# Reading a minibinder's interface with a DUF3108 protein, mutation by mutation

The target was a DUF3108 domain-containing protein from Rhodanobacteraceae.

Target sequence: MTAPNSLRMFAAGLALALSTTAAFAATPAPTPFTATYQVSQGGQVIGEAVITLKPAGGGQWVYSNQTKGTAGIAAALGANSTETTRFRWNNDAPETISYDYNMDAGFKKKQRHTEVNWSSSQVTVNEGKGPMTYPSAPGMVDRNTTPYAIGLALRTGKQAVSLPVAVKRNVETQEFKVTGKDTVKVPAGSFPTERVVRGGDENAFSAWYAPQKYPVPVKLTQSDGGNLELQLVSFKGG

Starting minibinder: MSRAARRARRSFFSILSLFASIYRKFDVVKEYAGTGDIDLMVEEIKEENEAYADDENALDLDDDEQVQFIRTALEELQ

Predicted starting complex, target first:
């Protein structure tokens, strides 16, 4: 082969491009876990949250989040909520099948059931006022599983994530990006992390991930609610 | 109030949404506790409900039990 050097240089360039593309290869299958968090408001611990992921058979999974108030007004109200998402594993990512919300905060109780019919591409929401429907979108997650979907994407080396998120009345495209690396200290330990912000409002929200260790945030902050903060206390499984 | 702020409310993870709702309401109640101006307090809560239209935990100002619960919580802060 008398011209292999120019072909090798072109092939080397293609290999570099293919190597970059391969950094977005398949996400490992889900594994069961329990993540326990403390919640603070304005620097004071006021609650806890527990995330669990369990298999549900048939290639499906149940992702649950349970929150409760433990101090201050949140405890005085007896505030608690449970969010339960059933998802299927599709295209190396979670895709929502159903979502259940239950809350009790003394002054109010609320229930909402959301069901996705993927054969008809319809979302149906029922909260006691008759059903409401809207079109689903391929790869759709919900607000409960969005932090998990982001963590899985970061595991593959992605630095920006765009997700179709089922919100109350429609699917909203939400965009997140890695803006830096930080060492974060939380009750569970000290971790090198990637900081994720939401595109379009980067001052209102930050989530820190150690994606090679955990598929969910190590720490999260938001200004809404008076500087709420979520910090990882323990993680089992994974 | 910023119009962009109203649209941005849908972007947050749901894991903190109950606490966010509770502390927004609590901040309004605290702000007006010292003045005793119930009409201004009610108007502020109404504007907050419009800004957070997806908040399932929003106070229903037409429900006397919910209004009384907030008044009682305010008295306990004194």

Structures and binding changes alike were computed rather than measured, reflecting a prediction model's view of each variant's interface.

## Helix 2 and the stretch leading into it

The first design, F26P, replaced a phenylalanine in the binder's helix 2 that rested against target Ile73. Computed binding went down, so the starting sequence remained the parent, the best design so far. Pro26 had no steady contact, and the binder shifted on the target. Proline cannot donate a backbone hydrogen bond and probably disturbed the helix.

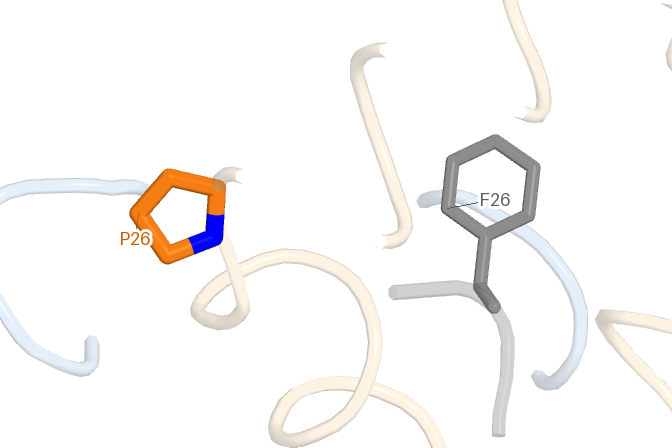
F26P with the parent laid onto the new pose, the old side chain gray and the new one orange; target residues, blue in close-ups, are too distant to appear here. Each close-up shows one of several predicted models, with close polar atoms joined by dashes; the discussion ignores those that don't recur across predictions.

I22Y changed a helix 2 isoleucine that lay against target Leu77 and Phe107. By the model, this design was less likely to bind. Tyr22 kept Leu77 but lost Phe107, as did binder Lys25. A larger ring with a polar tip may have fitted this greasy surface less well.

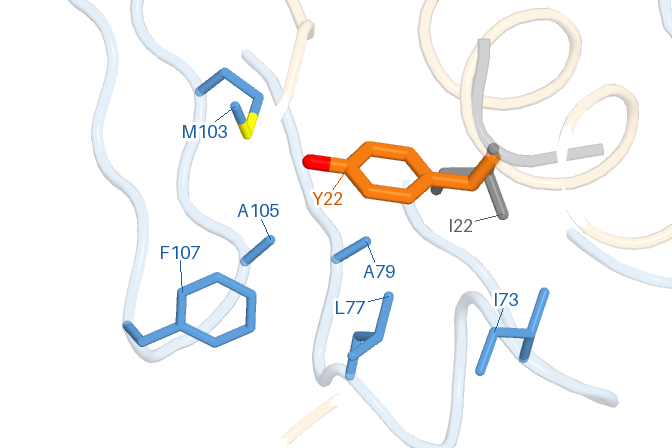
I22Y with target Ile73, Leu77, Met103 and Phe107.

I15A+E76Q altered two regions of the binder. Ile15, in the loop before helix 2, nestled among target Ala49, Ile51, Asn65 and Leu230, while Glu76 in helix 4 had no steady partner. Computed binding went up, and both mutations were carried forward. Ala15 only grazed target Asn65, Thr67, Glu83 and Leu230, and Gln76 brushed target Ala76, while binder Arg10 and Ser11 gained contacts. Neither mutation could be credited from this comparison alone.

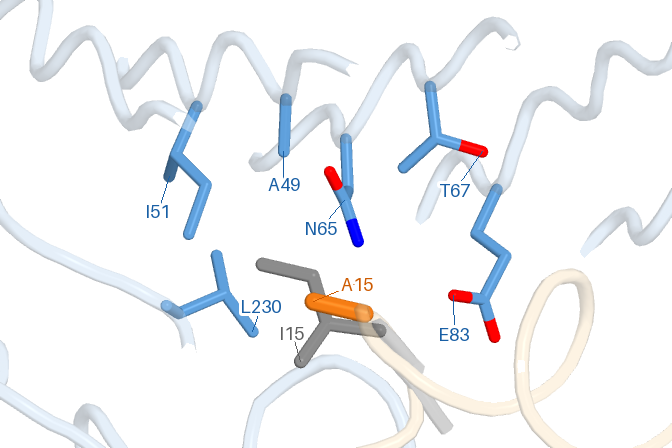
I15A among target Ala49, Ile51, Asn65 and Leu230.

K30T replaced a helix 2 lysine that just reached target Gln41. The model found this design far less likely to bind. Thr30 made no lasting contact, binder Asp27 lost its hydrogen bond to Gln41, and binder Ser11 left target Phe205. Threonine suits helices less well than lysine, which may have mattered, but the contacts hardly explained so large a drop.

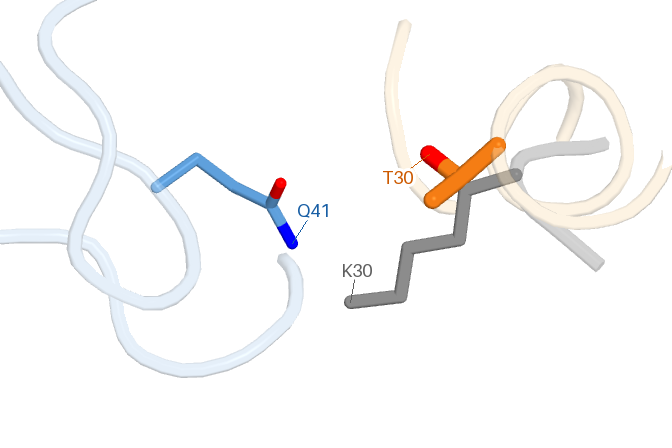
K30T beside target Gln41.

R9E+F19E introduced two acidic side chains. Binder Arg9, in helix 1, had touched target Phe205, and Phe19, in helix 2, had filled a pocket including target Val39, Ile46, Thr67, Ala74 and Leu228. Computed binding fell steeply, and the model could not place the binder reliably. Putting a charge into that largely nonpolar pocket was a plausible cause, though the charge reversal at position 9 could have contributed.

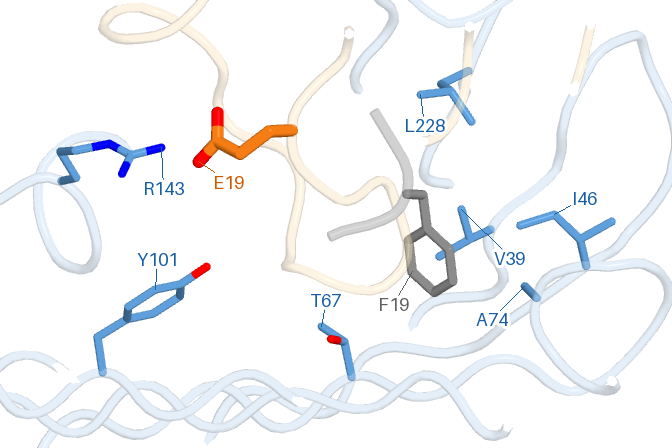
F19E, with the variant laid onto the parent's pose, near target Val39, Ile46, Thr67, Ala74 and Leu228.

F13I+F26E exchanged two binder rings: loop residue Phe13, which sat against target Pro147, Ala207, Pro217 and Leu220, and Phe26, which in this parent met target Ile73, Leu77 and Phe107. The design was much less likely to bind, by the model, and no dependable arrangement of the complex emerged. A smaller side chain at one hydrophobic patch, a charge at the other, or both could have been responsible.

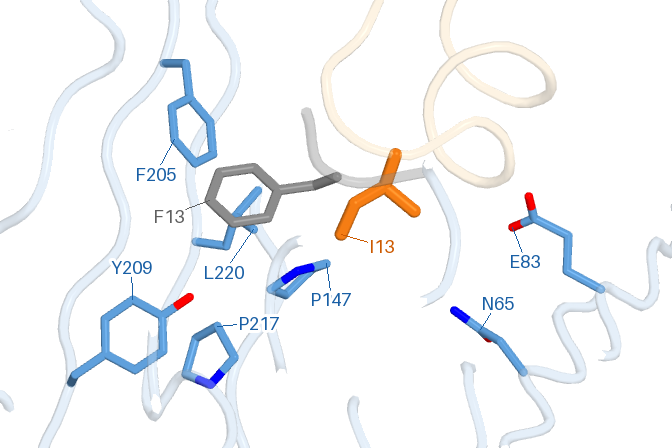
F13I with target Pro147, Phe205, Pro217 and Leu220.

A20F enlarged a helix 2 alanine that lightly touched target Gln222 and Leu228. Computed binding dropped sharply. Phe20 reached target Asp224 and Gly225, but binder Arg10 and Ser11 came away from target Arg143 and Phe205, respectively. The ring may have been too bulky for this polar edge, changing how the preceding loop sat.

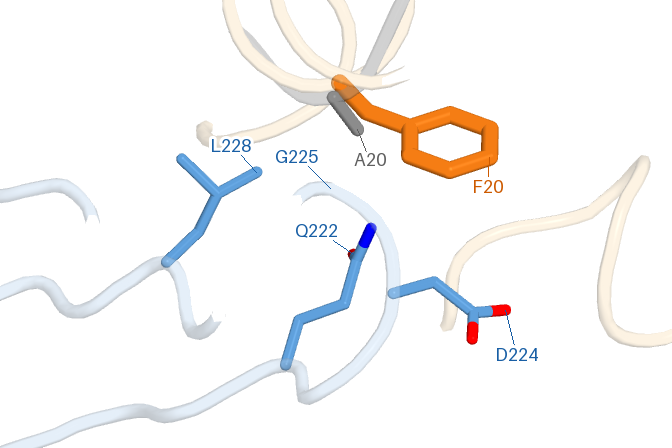
A20F beside target Gln222, Asp224, Gly225 and Leu228.

A15I restored the starting residue where alanine had been skimming target Asn65, Thr67, Glu83 and Leu230. The model judged it more likely to bind, and it became the parent. Ile15 again fitted against target Ala49, Ile51, Asn65 and Leu230, probably filling hydrophobic space that alanine left empty. The parent now differed from the start only by E76Q, suggesting that this mutation had driven the earlier gain.

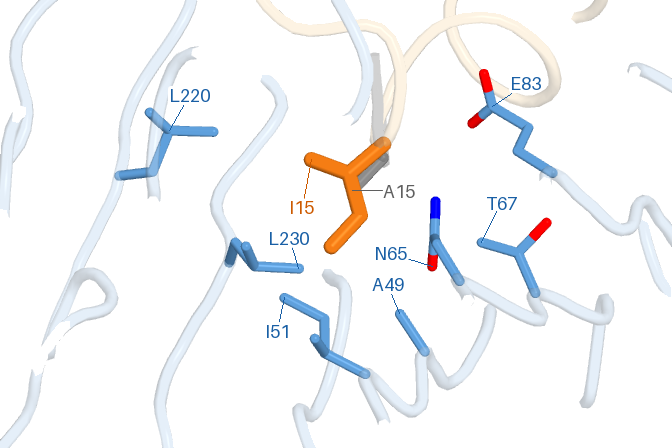
A15I among target Ala49, Ile51, Asn65 and Leu230.

## Around target Leu77 and Phe107

In A58D+F69L, the binder gave up a loop alanine at the fringe of target Lys108 and Lys110, and a helix 4 phenylalanine lying on target Leu77, Gly106 and Phe107. Computed binding went down. Asp58 touched Lys110 without forming a salt bridge, and Leu69 retained only Phe107. Reduced hydrophobic coverage was a reasonable explanation, although the mutations were not tested separately.

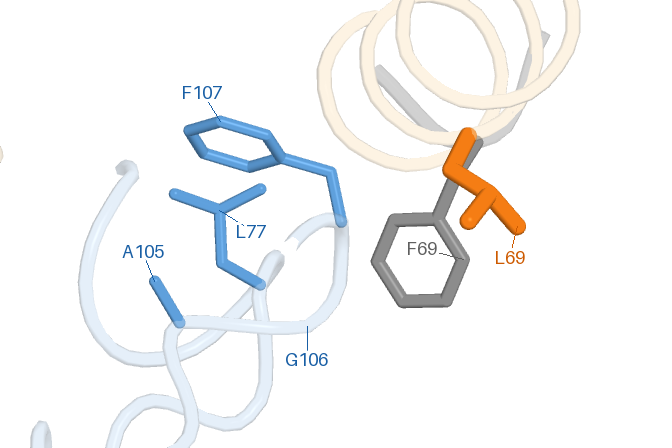
F69L with target Leu77, Ala105, Gly106 and Phe107.

F26A removed the helix 2 ring that contacted target Ile73, Leu77 and Phe107. Computed binding rose, making this design the new parent. Ala26 scarcely reached Ile73, but binder Ile22 now leaned on it. Farther away, the backbone of binder Ala53 gained a hydrogen bond to target Lys168, and binder Asp55 a salt bridge to target Arg143. Alanine, unlike proline, favors a helix, and its small size may have let the binder settle differently.

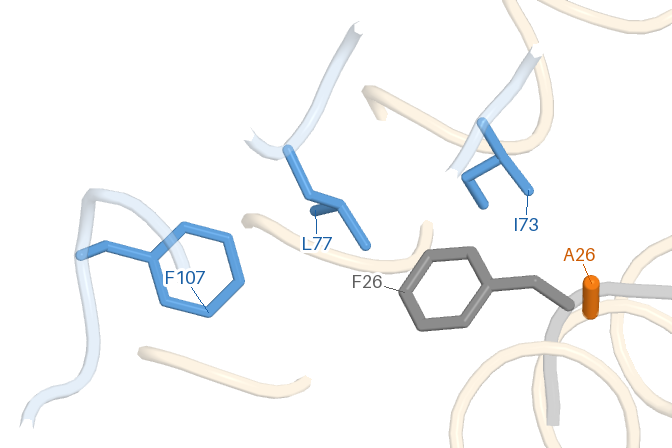
F26A with target Ile73, Leu77 and Phe107.

## The polar site at target Glu83

S14K replaced a binder loop serine that hydrogen-bonded to target Glu83 and to the backbone of target Arg143 and Asn144. By the model, binding became far less likely. Lys14 touched target Glu83, Tyr101 and Arg143 without those hydrogen bonds, and brought its positive charge near target Arg112. Binder Ala53 and Asp55 also lost their new links. The site seemed to need a small hydroxyl group, which a long, charged chain could not mimic.

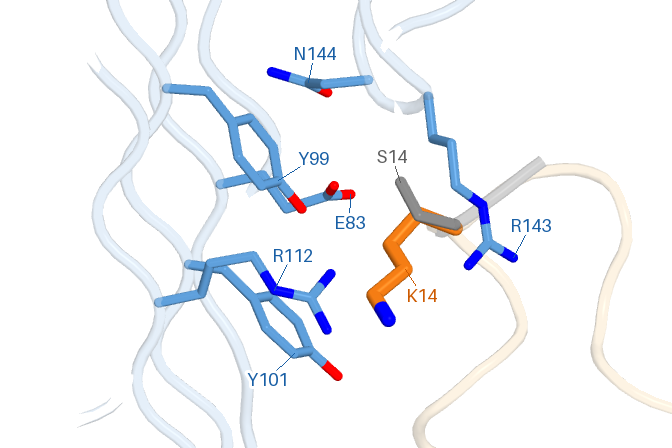
S14K among target Glu83, Tyr101, Arg112, Arg143 and Asn144.

## Helix 4 and the loop around binder Asn57

Q76I changed the helix 4 glutamine, which by now rested on target Gly72, Ile73 and Ala76. Computed binding was about the same, and the parent was kept. Ile76 still met Gly72 and Ala76, so a more hydrophobic side chain apparently offered little here.

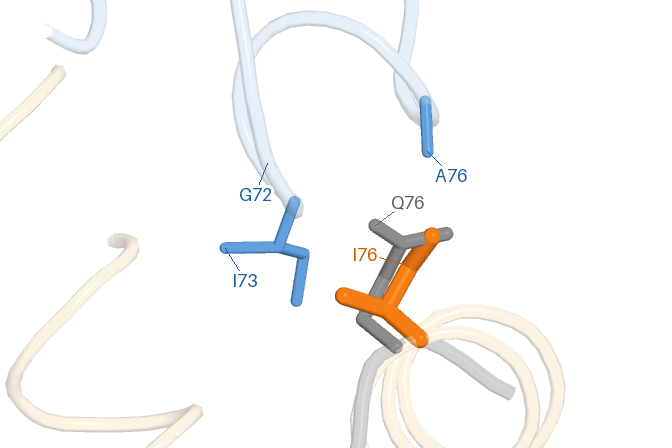
Q76I beside target Gly72, Ile73 and Ala76.

One helical turn earlier, T72I replaced a threonine touching target Ala76 and Leu77. The design was about as likely to bind as the parent, by the model, and was not carried forward. Ile72 had no consistent contact, while binder Leu61 and Gln66 picked up target Phe107, and binder Asp62 paired with target Lys108. Either the threonine contributed little or these gains offset its loss.

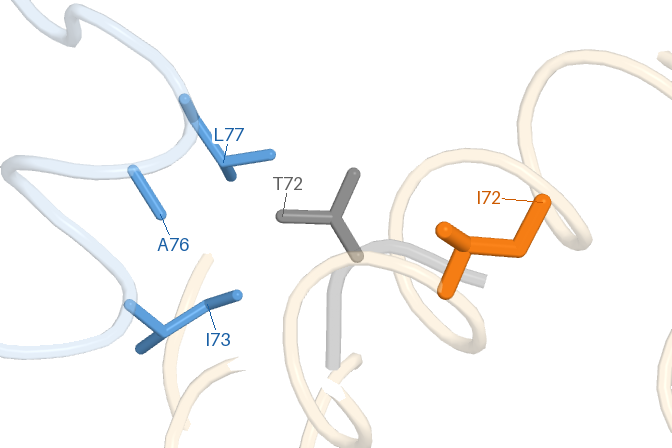
T72I with target Ile73, Ala76 and Leu77.

N57D swapped an amide for an acid in a binder loop. Asn57 had hydrogen-bonded to target Glu83, Tyr99 and Arg112, and through its backbone to target Tyr101. Computed binding declined. Asp57 formed salt bridges with target Arg112 and Arg143, but lost the earlier hydrogen-bond pattern and sat near the negative Glu83. Repulsion and the loss of a hydrogen-bond donor probably outweighed the new attractions.

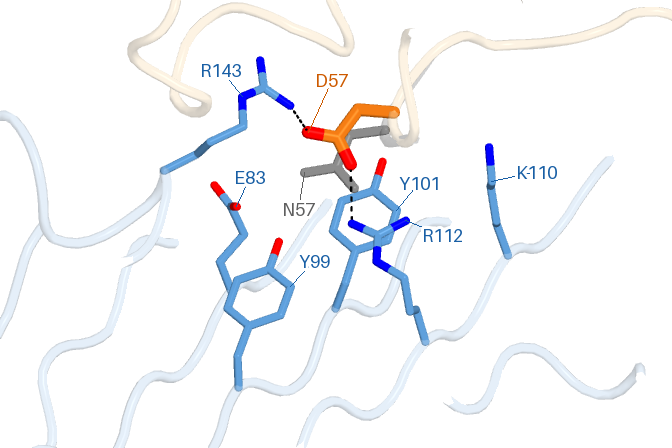
N57D among target Glu83, Tyr99, Tyr101, Arg112 and Arg143.

Q76E put the starting glutamate back in place of the glutamine on target Gly72, Ile73 and Ala76. Computed binding held roughly level, and the parent kept Gln76. Glu76 had no steady partner, while binder Leu61, Asp62 and Gln66 gained the same contacts as with T72I. Glutamine's earlier advantage was not evident with Ala26 present, suggesting that it depended on the surrounding sequence.

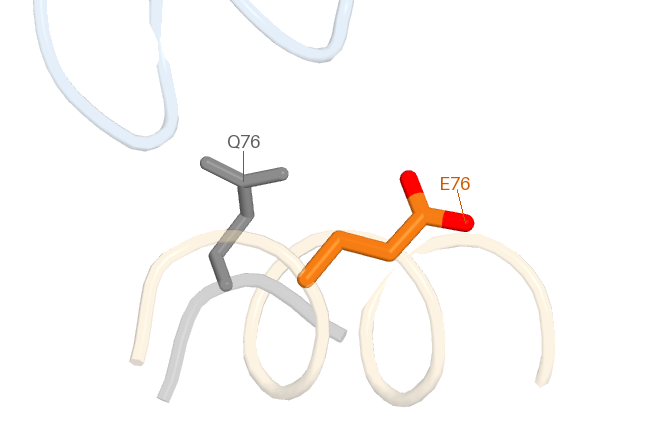
Q76E with the parent laid onto the new pose and no target residue near enough to draw.

## The pockets at target Val39 and Ile51

F19N replaced the helix 2 ring enclosed by target Val39, Ile46, Thr67, Lys68, Gly69, Ala74 and Leu228. Computed binding went down a long way. The binder moved, Asn19 hydrogen-bonded to target Tyr101 instead, and binder Phe12 lost target Arg198 and Phe205. A small polar amide presumably could not anchor the helix in this pocket, consistent with the drop for R9E+F19E.

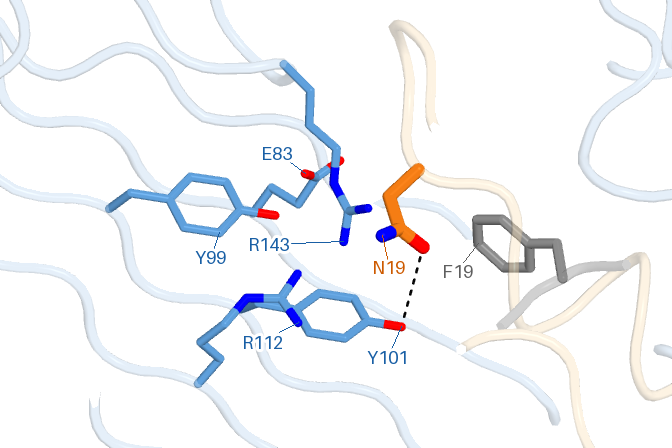
F19N, with the parent laid onto the new pose, near target Glu83, Tyr99, Tyr101, Arg112 and Arg143.

I15L moved the branch point of the loop side chain lodged among target Ala49, Ile51, Asn65 and Leu230. The model saw little change in the likelihood of binding, so Ile15 stayed. Leu15 kept only Asn65 and Leu230, suggesting that the pocket tolerated a different shape of similar size and greasiness.

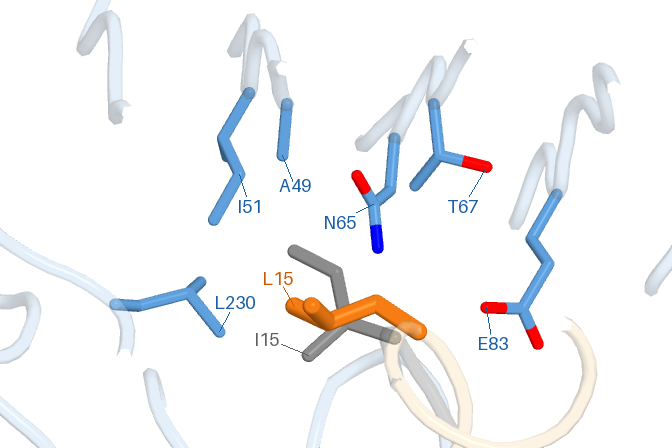
I15L among target Ala49, Ile51, Asn65 and Leu230.

I15K+I22R put basic residues in place of binder Ile15, in that same pocket, and binder Ile22, which lay on target Ile73 and Leu77. This design was far less likely to bind, by the model, which found no convincing placement for it. Burying a charge at either hydrophobic site would probably be costly, but their separate effects remained unknown.

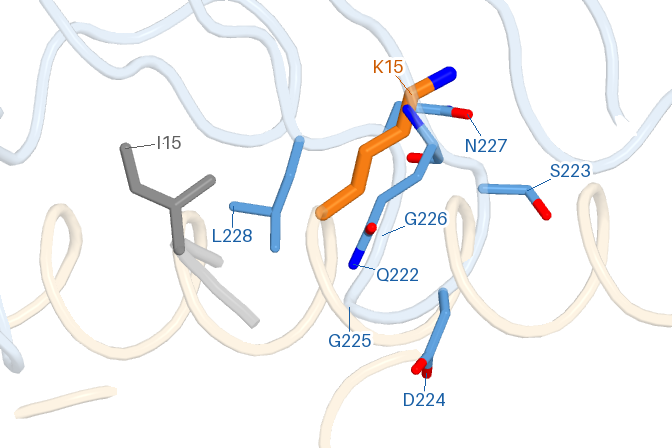
I15K, with the variant laid onto the parent's pose, near target Gln222, Asp224, Gly225 and Leu228.

## The interface as a whole

The best design overall carried F26A+E76Q and was, by the model, far more likely to bind than the start, with a confidently predicted interface.

Its sequence: MSRAARRARRSFFSILSLFASIYRKADVVKEYAGTGDIDLMVEEIKEENEAYADDENALDLDDDEQVQFIRTALEQLQ

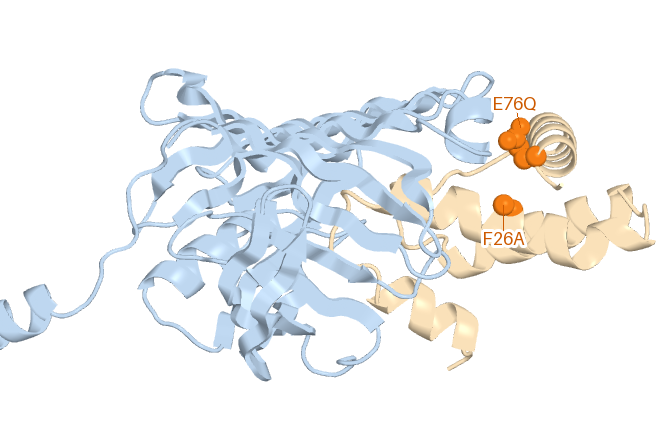
The whole complex, with the target pale blue, the binder pale orange and the side chains changed by F26A+E76Q as orange spheres.

The predictions favored a hydrophobic core built from the binder's helix 2 and the loop before it. Its clearest anchor was Phe19, a large nonpolar ring in the pocket at target Val39 and Ile46. Position 15 suited isoleucine or leucine, and position 22 preferred isoleucine to tyrosine. Binder Phe13 and Phe69 covered further hydrophobic patches and looked worth keeping, though each was changed only alongside another mutation.

Around target Glu83, the model preferred small, neutral hydrogen-bonding residues, binder Ser14 and Asn57, to charged replacements. It also favored alanine over phenylalanine at binder positions 20 and 26, and lysine over threonine at 30, while 72 and 76 tolerated the substitutions tried in the best design. The predictions argued against proline within helix 2, bulk at position 20, charges at positions 14 and 57, and polar or charged side chains in the hydrophobic pockets.